# Antibody Fv variants against a Bacillus DNA-packaging protein

The target, a DNA-packaging protein from Bacillus or possibly one domain of it, has the sequence: MKISLDEAKQYLRIDGSEDDDILTSFIVAAEEYLKDAGVTNTQAERYKIAVMILVTEWYENRGVSRVSDKASYSLQSLILQLR

The starting antibody Fv has the sequence: VH: QVQLVQSGAEVKKPGASVKVSCKAFGYNFTAYIMHWVRQAPGQGLEWVGWIALYMPVSRYAQKFQGRVTMTRDTSISTAYMELSRLRSDDTAVYYCARPSYYPSRGIGSWGQGTMVTVSS VL: DIQMTQSPSSVSASVGDRVTIACQASQYISDYLNWYQQRPGKAPQLLIYKATSLQSGVPSRFSGSGSGTDFTLTINSLQPEDFATYYCQQLDSYSGTFGGGTKLEIK

Predicted complex (target, then binder):
Amino acid sequence: MKISLDEAKQYLRIDGSEDDDILTSFIVAAEEYLKDAGVTNTQAERYKIAVMILVTEWYENRGVSRVSDKASYSLQSLILQLR
Amino acid sequence: QVQLVQSGAEVKKPGASVKVSCKAFGYNFTAYIMHWVRQAPGQGLEWVGWIALYMPVSRYAQKFQGRVTMTRDTSISTAYMELSRLRSDDTAVYYCARPSYYPSRGIGSWGQGTMVTVSS
Amino acid sequence: DIQMTQSPSSVSASVGDRVTIACQASQYISDYLNWYQQRPGKAPQLLIYKATSLQSGVPSRFSGSGSGTDFTLTINSLQPEDFATYYCQQLDSYSGTFGGGTKLEIK
Repeated sequence: MKISLDEAKQYLRIDGSEDDDILTSFIVAAEEYLKDAGVTNTQAERYKIAVMILVTEWYENRGVSRVSDKASYSLQSLILQLR
Repeated sequence: QVQLVQSGAEVKKPGASVKVSCKAFGYNFTAYIMHWVRQAPGQGLEWVGWIALYMPVSRYAQKFQGRVTMTRDTSISTAYMELSRLRSDDTAVYYCARPSYYPSRGIGSWGQGTMVTVSS
Repeated sequence: DIQMTQSPSSVSASVGDRVTIACQASQYISDYLNWYQQRPGKAPQLLIYKATSLQSGVPSRFSGSGSGTDFTLTINSLQPEDFATYYCQQLDSYSGTFGGGTKLEIK
């Protein structure tokens, strides 16, 4: 299931375009992260949620590529469901 | 003001590798993706891929998977494309290119191109 | 990867004519479609982005239409500088596939 830049911007409530390239890189990185974590079910709606958790964390914490403790718990649960 | 300056022409033999550089001027280098596009003599444009400059993420066209590597050195605002196991049909002009600023507008700024000739 | 089929591959036309160039995607791409003009020996130049939006500095005789899989570039009242090759491109976060190009020649 493809995650569009427009969907990510709507999710993050971003109106401008100055971060479009950075957001594009976060979407692709999130999918690579999930693939490396063993996710195989990319067609479930929960996959989109997992991508958006990562994109949100990286966007809000630009310059630091980590996941908060709260987001990490939610993400780990989704990863297990999507394997 | 935006300027992309590429390395000079290359002549290579089949089986070799080539690494093309693209130095950026006049903008915040890490805020944009860098695309690579090629054009064989008398032929159309062919997208090779892109590299994010903020973090080490890239996408390659399926045709180039396993043969292309895109890298960057942010300290000198330079992107690189390396193509390995060259064949005669890799003969082309290789462009680096940056998206237009606001919005995600497609590719608005192009380097001058680097001719890569592969011949035996 | 998404395939982009562009037609015609060439067209001959006169100054003042109206020309229409078609581009078809192999799957749904929404409006993630760009149009470029390339003059001989030059790098391409962006004309249209997001299927219908005119890039700054591009004359209003250029227009784009379509959504989904079928897209059209229209050039009204051709000028001598419009004789060039035109490319469509699907561009999203995953790929940036170009069409095969349409060479517009003076009749």

The site centres on a target helix that runs from acidic Asp20 and Asp21, through a largely nonpolar stretch bearing Thr24 and Ser25, to Glu31 and Glu32. The target's N-terminal segment, including Lys2 and Asp6, lies alongside. Binder residues carry the prefix H: or L: for the heavy or light chain, while target residues have none, and numbering is sequential along each chain. All structures and shifts in binding described here are computed rather than measured.

## CDR-L3 and CDR-H1 around target Thr24

With L:S93I, predicted binding comes out stronger than for the starting design. L:Ser93, in CDR-L3, only grazes Leu5, Thr24, Ile27 and Val28, whereas isoleucine rests against Thr24 and Ile27. A larger, nonpolar side chain probably suits this hydrophobic patch. Elsewhere, H:Ala52 meets Ser25 and H:Tyr54 meets Ile22, while H:Tyr101 leaves Glu18. The change is carried forward.

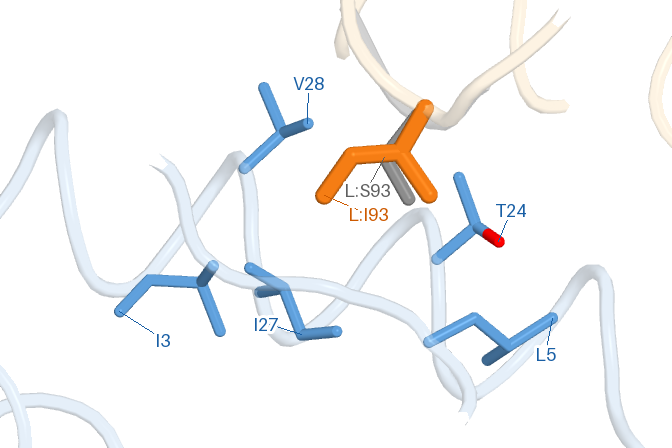
L:S93I beside target Leu5, Thr24, Ile27 and Val28, with the old side chain gray, the new one orange and target residues blue. The close-ups each come from a single predicted structure, whose polar contacts are dashed; the discussion ignores those that don't recur across predictions.

Should H:I33L be adopted, the target is expected to be held more tightly than by the best design so far. At this CDR-H1 position, both isomers lie against Asp21 and Thr24 and form a backbone hydrogen bond to Asp21. H:Tyr54 loses its contact with Ile22. These contacts do not explain the gain, though leucine's shape may fit more comfortably. The change is kept alongside L:S93I.

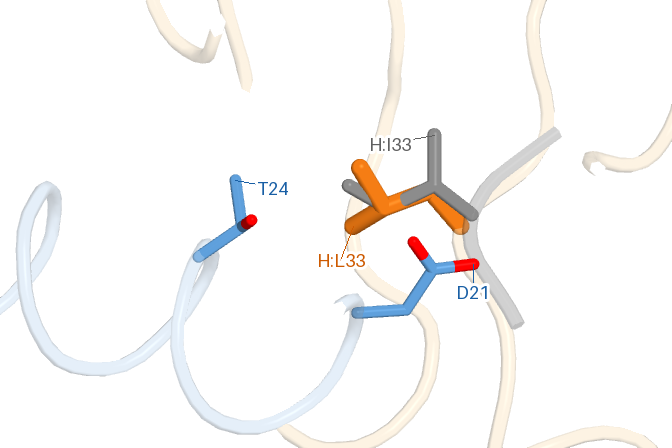
H:I33L with target Asp21 and Thr24.

Carrying L:I93P, the binder is predicted to bind worse than the best design so far. Proline still touches Thr24 but no longer reaches Ile27. Its compact ring probably covers less of the nonpolar patch and may also constrain the loop. L:Ile93 stays.

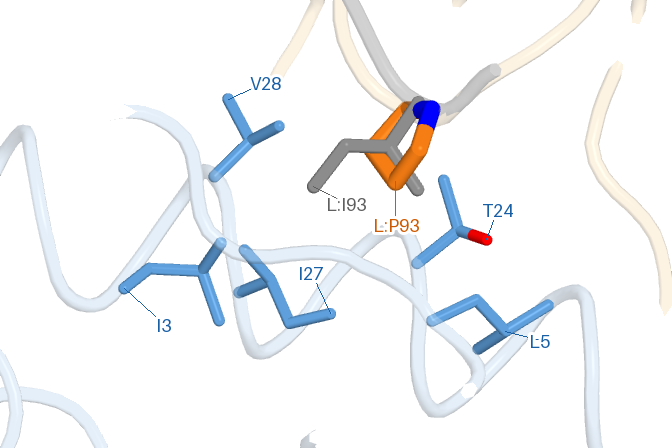
L:I93P among target Leu5, Thr24, Ile27 and Val28.

## Contacts near target Phe26 and Lys2

H:Y54R appears to impair modelled binding severely. In CDR-H2, H:Tyr54 lies against Phe26, whereas arginine merely brushes Ile22. Further away, H:Ser104 gains a hydrogen bond and close contact with Asp20, and H:Arg105 loses its salt bridge to that residue. A flexible, charged side chain is presumably a poor substitute for one aromatic ring against another, and the tyrosine is retained.

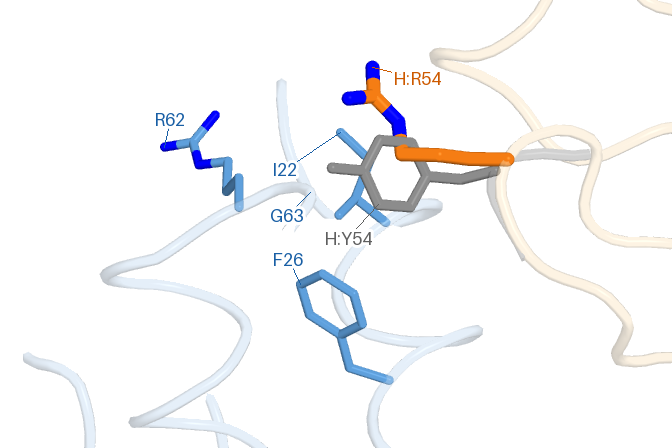
H:Y54R near target Ile22, Phe26, Arg62 and Gly63.

With L:D92I, computed binding comes out far weaker than for the best design so far. L:Asp92 in CDR-L3, which forms a salt bridge with Lys2 in the starting design, is by now only in marginal contact with it. Isoleucine finds no lasting partner, although H:Arg59 gains a salt bridge with Glu32. Removing a negative charge near Lys2 may matter, but so faint a contact does not account for the size of the loss. The aspartate remains.

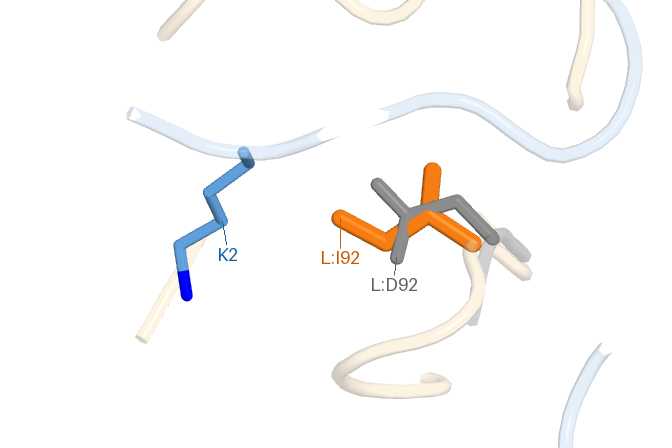
L:D92I opposite target Lys2.

## Heavy-chain loops at either end of the helix

Should H:Y32L and H:Y101F be adopted together, the target is expected to be held far more weakly. Beforehand, H:Tyr32 in CDR-H1 just skims Asp21, and H:Tyr101 in CDR-H3 has no persistent target contact. The variant cannot be placed reliably on the target, so its contacts are unknown. The tyrosines may support the shapes of their loops, but the loss cannot be assigned to either change. Neither is kept.

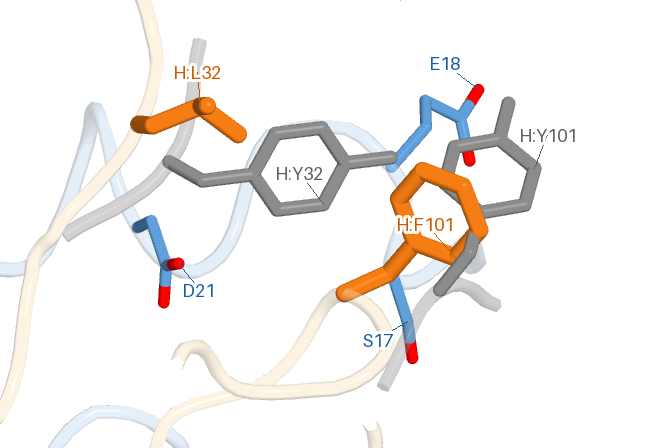
H:Y32L and H:Y101F laid onto the earlier design's pose, with target Ser17, Glu18 and Asp21.

Carrying H:V57R, the binder is predicted to bind far worse than the best design so far. H:Val57 in CDR-H2 nestles among Ser25, Val28, Ala29 and Glu32, while the arginine variant yields no dependable bound arrangement. Although arginine could in principle pair with Glu32, it is probably too long and polar for a position so close to the helix. Valine is retained.

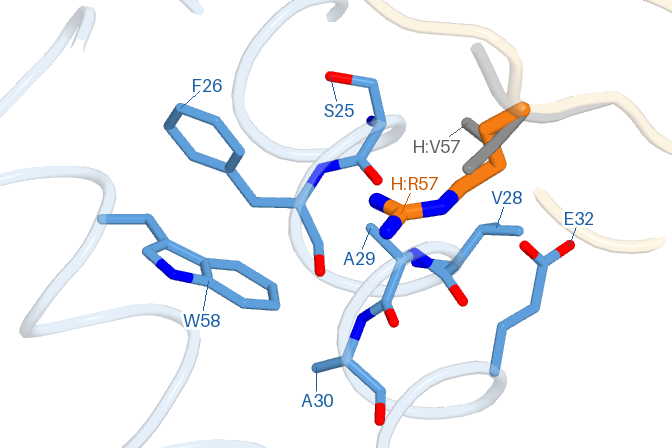
H:V57R superimposed on the earlier design's pose, near target Ser25, Val28, Ala29 and Glu32.

H:Y102S appears to have essentially no effect on predicted binding. The CDR-H3 tyrosine leans on Ser17, and serine touches Asp20 instead. H:Arg105 loses both its salt bridge with Asp20 and its proximity to the like-charged Lys9. These gains and losses may offset one another, and the ring seems dispensable in this setting. With no advantage to serine, H:Tyr102 stays.

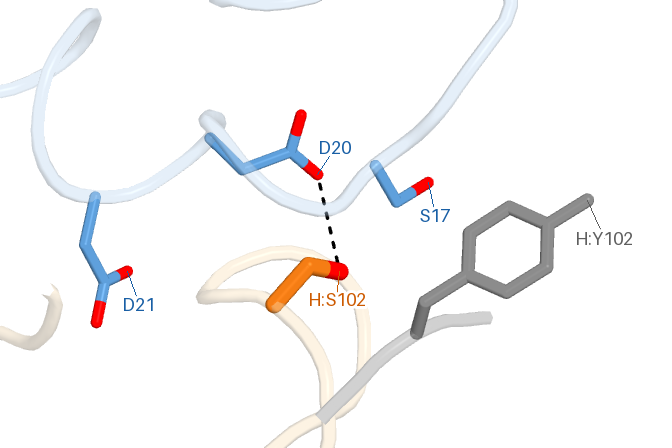
H:Y102S with target Ser17, Asp20 and Asp21, the old binder laid onto the new pose.

## The CDR3 loops along the helix and N-terminal segment

With L:I93N, modelled binding comes out weaker than for the best design so far. Asparagine keeps contact with Thr24 and adds hydrogen bonds to Thr24 and the backbone of Ile3, but gives up Ile27. An amide must shed bound water to make such bonds, so they probably fail to repay the lost hydrophobic contact. The change is set aside.

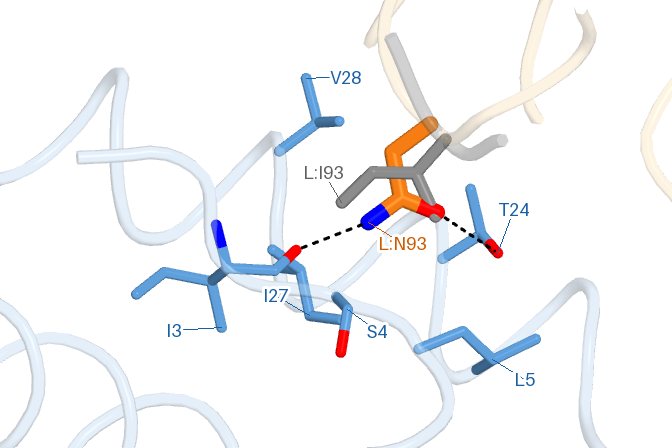
L:I93N among target Ile3, Leu5, Thr24 and Ile27.

Should L:Y94T be adopted, the predicted hold on the target will be weaker. L:Tyr94 in CDR-L3 stretches across Lys2, Ile3 and Glu31, hydrogen bonding to Glu31 and the Ile3 backbone. Threonine retains only the contact with Lys2. It too has a hydroxyl, but seems too short to link the N-terminal segment with the helix. The tyrosine remains.

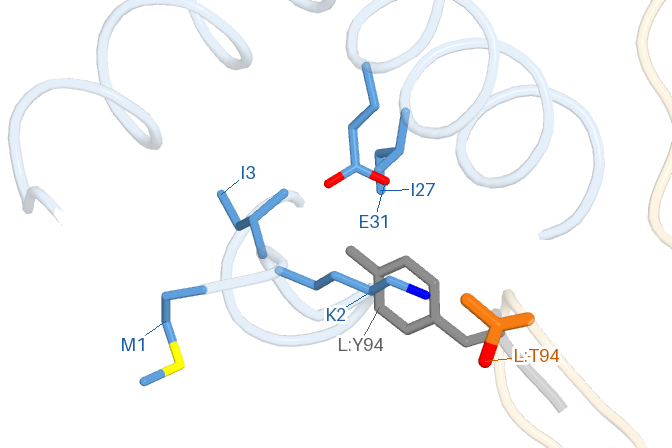
L:Y94T beside target Lys2, Ile3, Ile27 and Glu31.

Carrying H:P99D and L:I93Q, the binder is expected to bind far worse than the best design so far. H:Pro99 in CDR-H3 sits against Asp21, and L:Ile93 against Thr24 and Ile27. The variant's position is too uncertain to give new contacts. Aspartate could repel Asp21, and glutamine puts a polar group on a nonpolar patch, but their effects cannot be separated. Both changes are dropped.

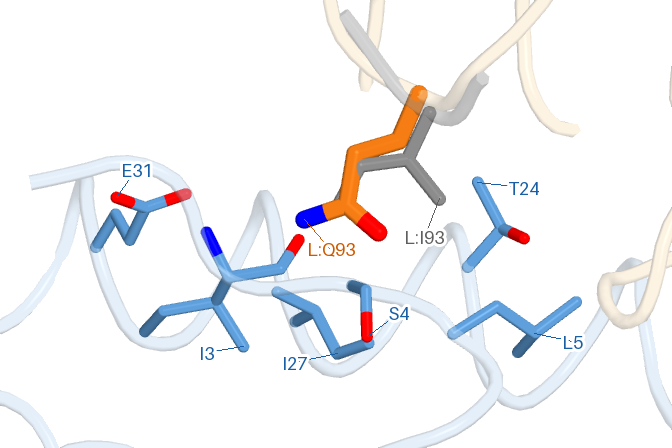
L:I93Q laid onto the earlier design's pose, near target Ile3, Leu5, Thr24 and Ile27.

## Heavy-chain loops across the helix face

H:L33Y appears to impair computed binding greatly. H:Leu33 fits against Asp21 and Thr24, with its backbone bonded to Asp21, whereas no trustworthy complex emerges with tyrosine. A space that accepts leucine or isoleucine may be too small for a rigid aromatic ring. Leucine stays.

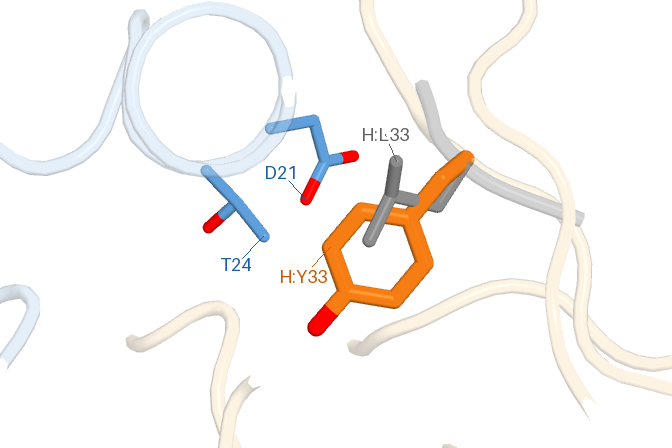
H:L33Y with target Asp21 and Thr24.

With H:L33M and H:Y102T, predicted binding comes out weaker than for the best design so far. Methionine preserves leucine's contacts with Asp21 and Thr24, including the backbone hydrogen bond, while threonine loses the tyrosine's contact with Ser17 and settles on no other. H:Tyr54 regains Ile22, and H:Arg105 loses its salt bridge with Asp6 along with its closeness to Lys9. The tolerance of serine at H:102 casts some suspicion on methionine, but the contacts do not single out either change. Neither is carried forward.

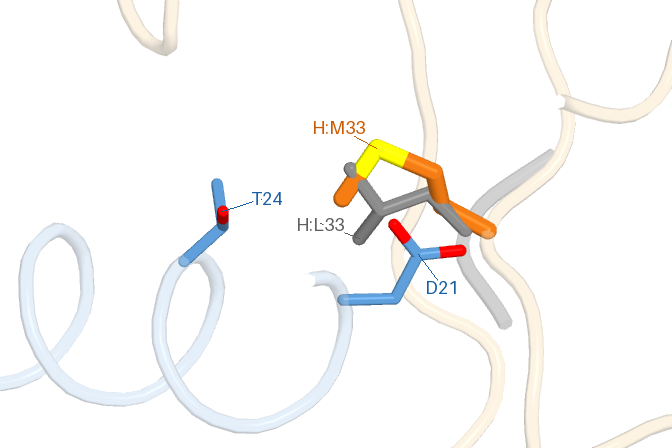
H:L33M beside target Asp21 and Thr24.

Should H:M55H and H:V57Y be adopted, the target is expected to be held much more loosely. H:Met55 covers Ser25, Phe26 and Ala29, and H:Val57 extends this CDR-H2 surface to Val28 and Glu32. How the variant would sit remains unresolved. A polar imidazole and a bulky phenol may fit the helix less well than the nonpolar side chains they replace, though either change could dominate. Both are rejected.

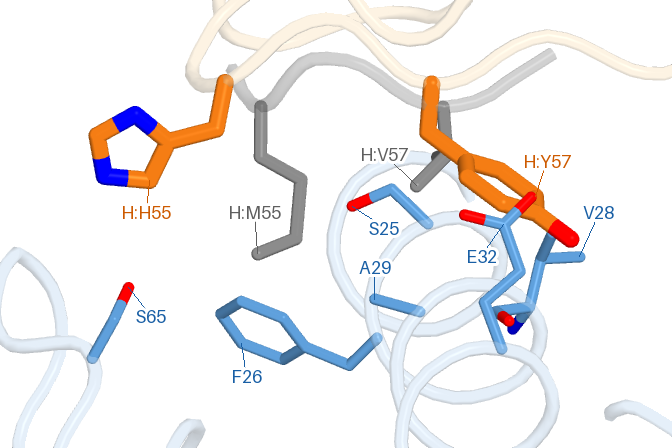
H:M55H and H:V57Y overlaid on the earlier design's pose, with target Ser25, Phe26, Val28, Ala29 and Glu32.

Carrying H:W50F and H:P56G, the binder is predicted to bind better than the best design so far. Phenylalanine meets Thr24 and Val28 just as tryptophan does, and glycine lightly touches Ser25 where proline has no stable contact. The clearer difference lies in neighbouring CDR-H2 residues: H:Ala52 and H:Met55 gain backbone hydrogen bonds to Ser25, and H:Tyr54 reaches Ile22. A smaller ring, a more flexible backbone or both may let the loop settle closer to the helix. The changes are kept as a pair.

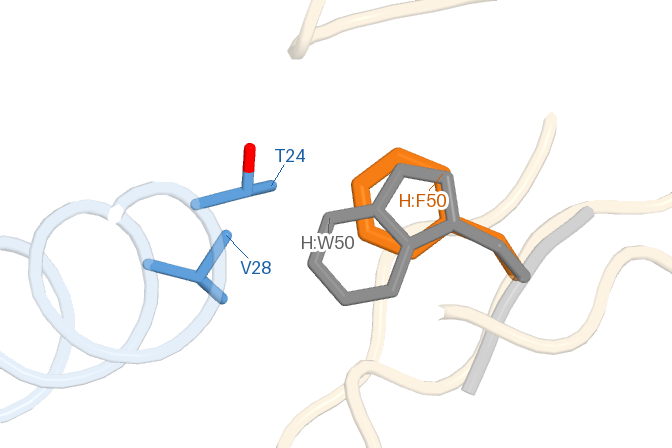
H:W50F against target Thr24 and Val28.

Combining H:L33A with H:Y102F appears to impair modelled binding sharply relative to this new best design. Alanine keeps the backbone hydrogen bond to Asp21 but loses leucine's close fit against Asp21 and Thr24. Phenylalanine only skirts Asp20 and Asp21, whereas H:Tyr102 rests on Ser17 and Glu18. An unfilled space at H:33 is a plausible cause, although H:Y102F may contribute. Neither change is retained.

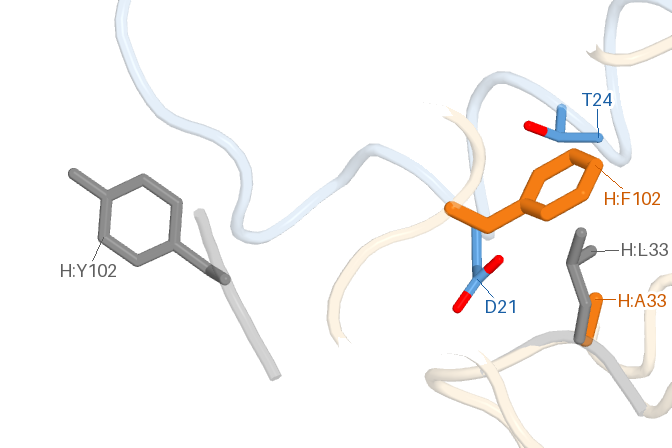
H:L33A and H:Y102F with target Asp21 and Thr24, the old binder laid onto the new pose.

## The interface as a whole

The best design overall combines L:S93I, H:I33L, H:W50F and H:P56G. It is predicted to bind far better than the starting design, with moderate confidence in the modelled interface.

Its sequence is: VH: QVQLVQSGAEVKKPGASVKVSCKAFGYNFTAYLMHWVRQAPGQGLEWVGFIALYMGVSRYAQKFQGRVTMTRDTSISTAYMELSRLRSDDTAVYYCARPSYYPSRGIGSWGQGTMVTVSS VL: DIQMTQSPSSVSASVGDRVTIACQASQYISDYLNWYQQRPGKAPQLLIYKATSLQSGVPSRFSGSGSGTDFTLTINSLQPEDFATYYCQQLDIYSGTFGGGTKLEIK

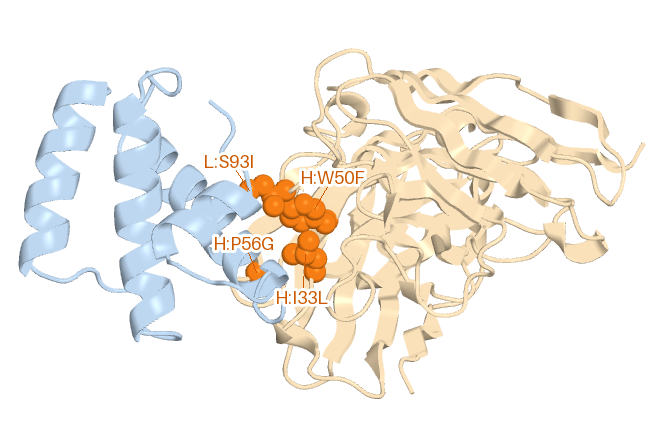
The whole final complex, with the target pale blue, the binder pale orange and side chains that differ from the start as orange spheres.

The predictions favor a binder that covers the target helix with closely fitted nonpolar side chains. Among the residues tried, isoleucine is preferred at L:93, against Thr24 and Ile27, and leucine at H:33, against Asp21 and Thr24. In CDR-H2, they favor aromatic H:Tyr54 on Phe26, nonpolar H:Met55 and compact H:Val57 around Ala29, and the pairing of H:Phe50 with H:Gly56, which is accompanied by backbone hydrogen bonds to Ser25.

At the polar rim, they favor L:Tyr94, long enough to bond with both Ile3 and Glu31, and aspartate over isoleucine at L:92, near Lys2. H:Arg105 pairs with Asp6 and Asp20, though it is never varied, and H:102 tolerates serine.

The predictions argue against polar residues or proline at L:93, arginine at H:54 or H:57, tyrosine at H:33 and a short side chain such as threonine at L:94. The evidence against alanine or methionine at H:33, and against replacing H:Tyr32, H:Met55, H:Pro99 or H:Tyr101, is less direct because it comes only from paired changes. On this helix, added hydrogen bonds appear to be favored when the nonpolar contacts are preserved with them.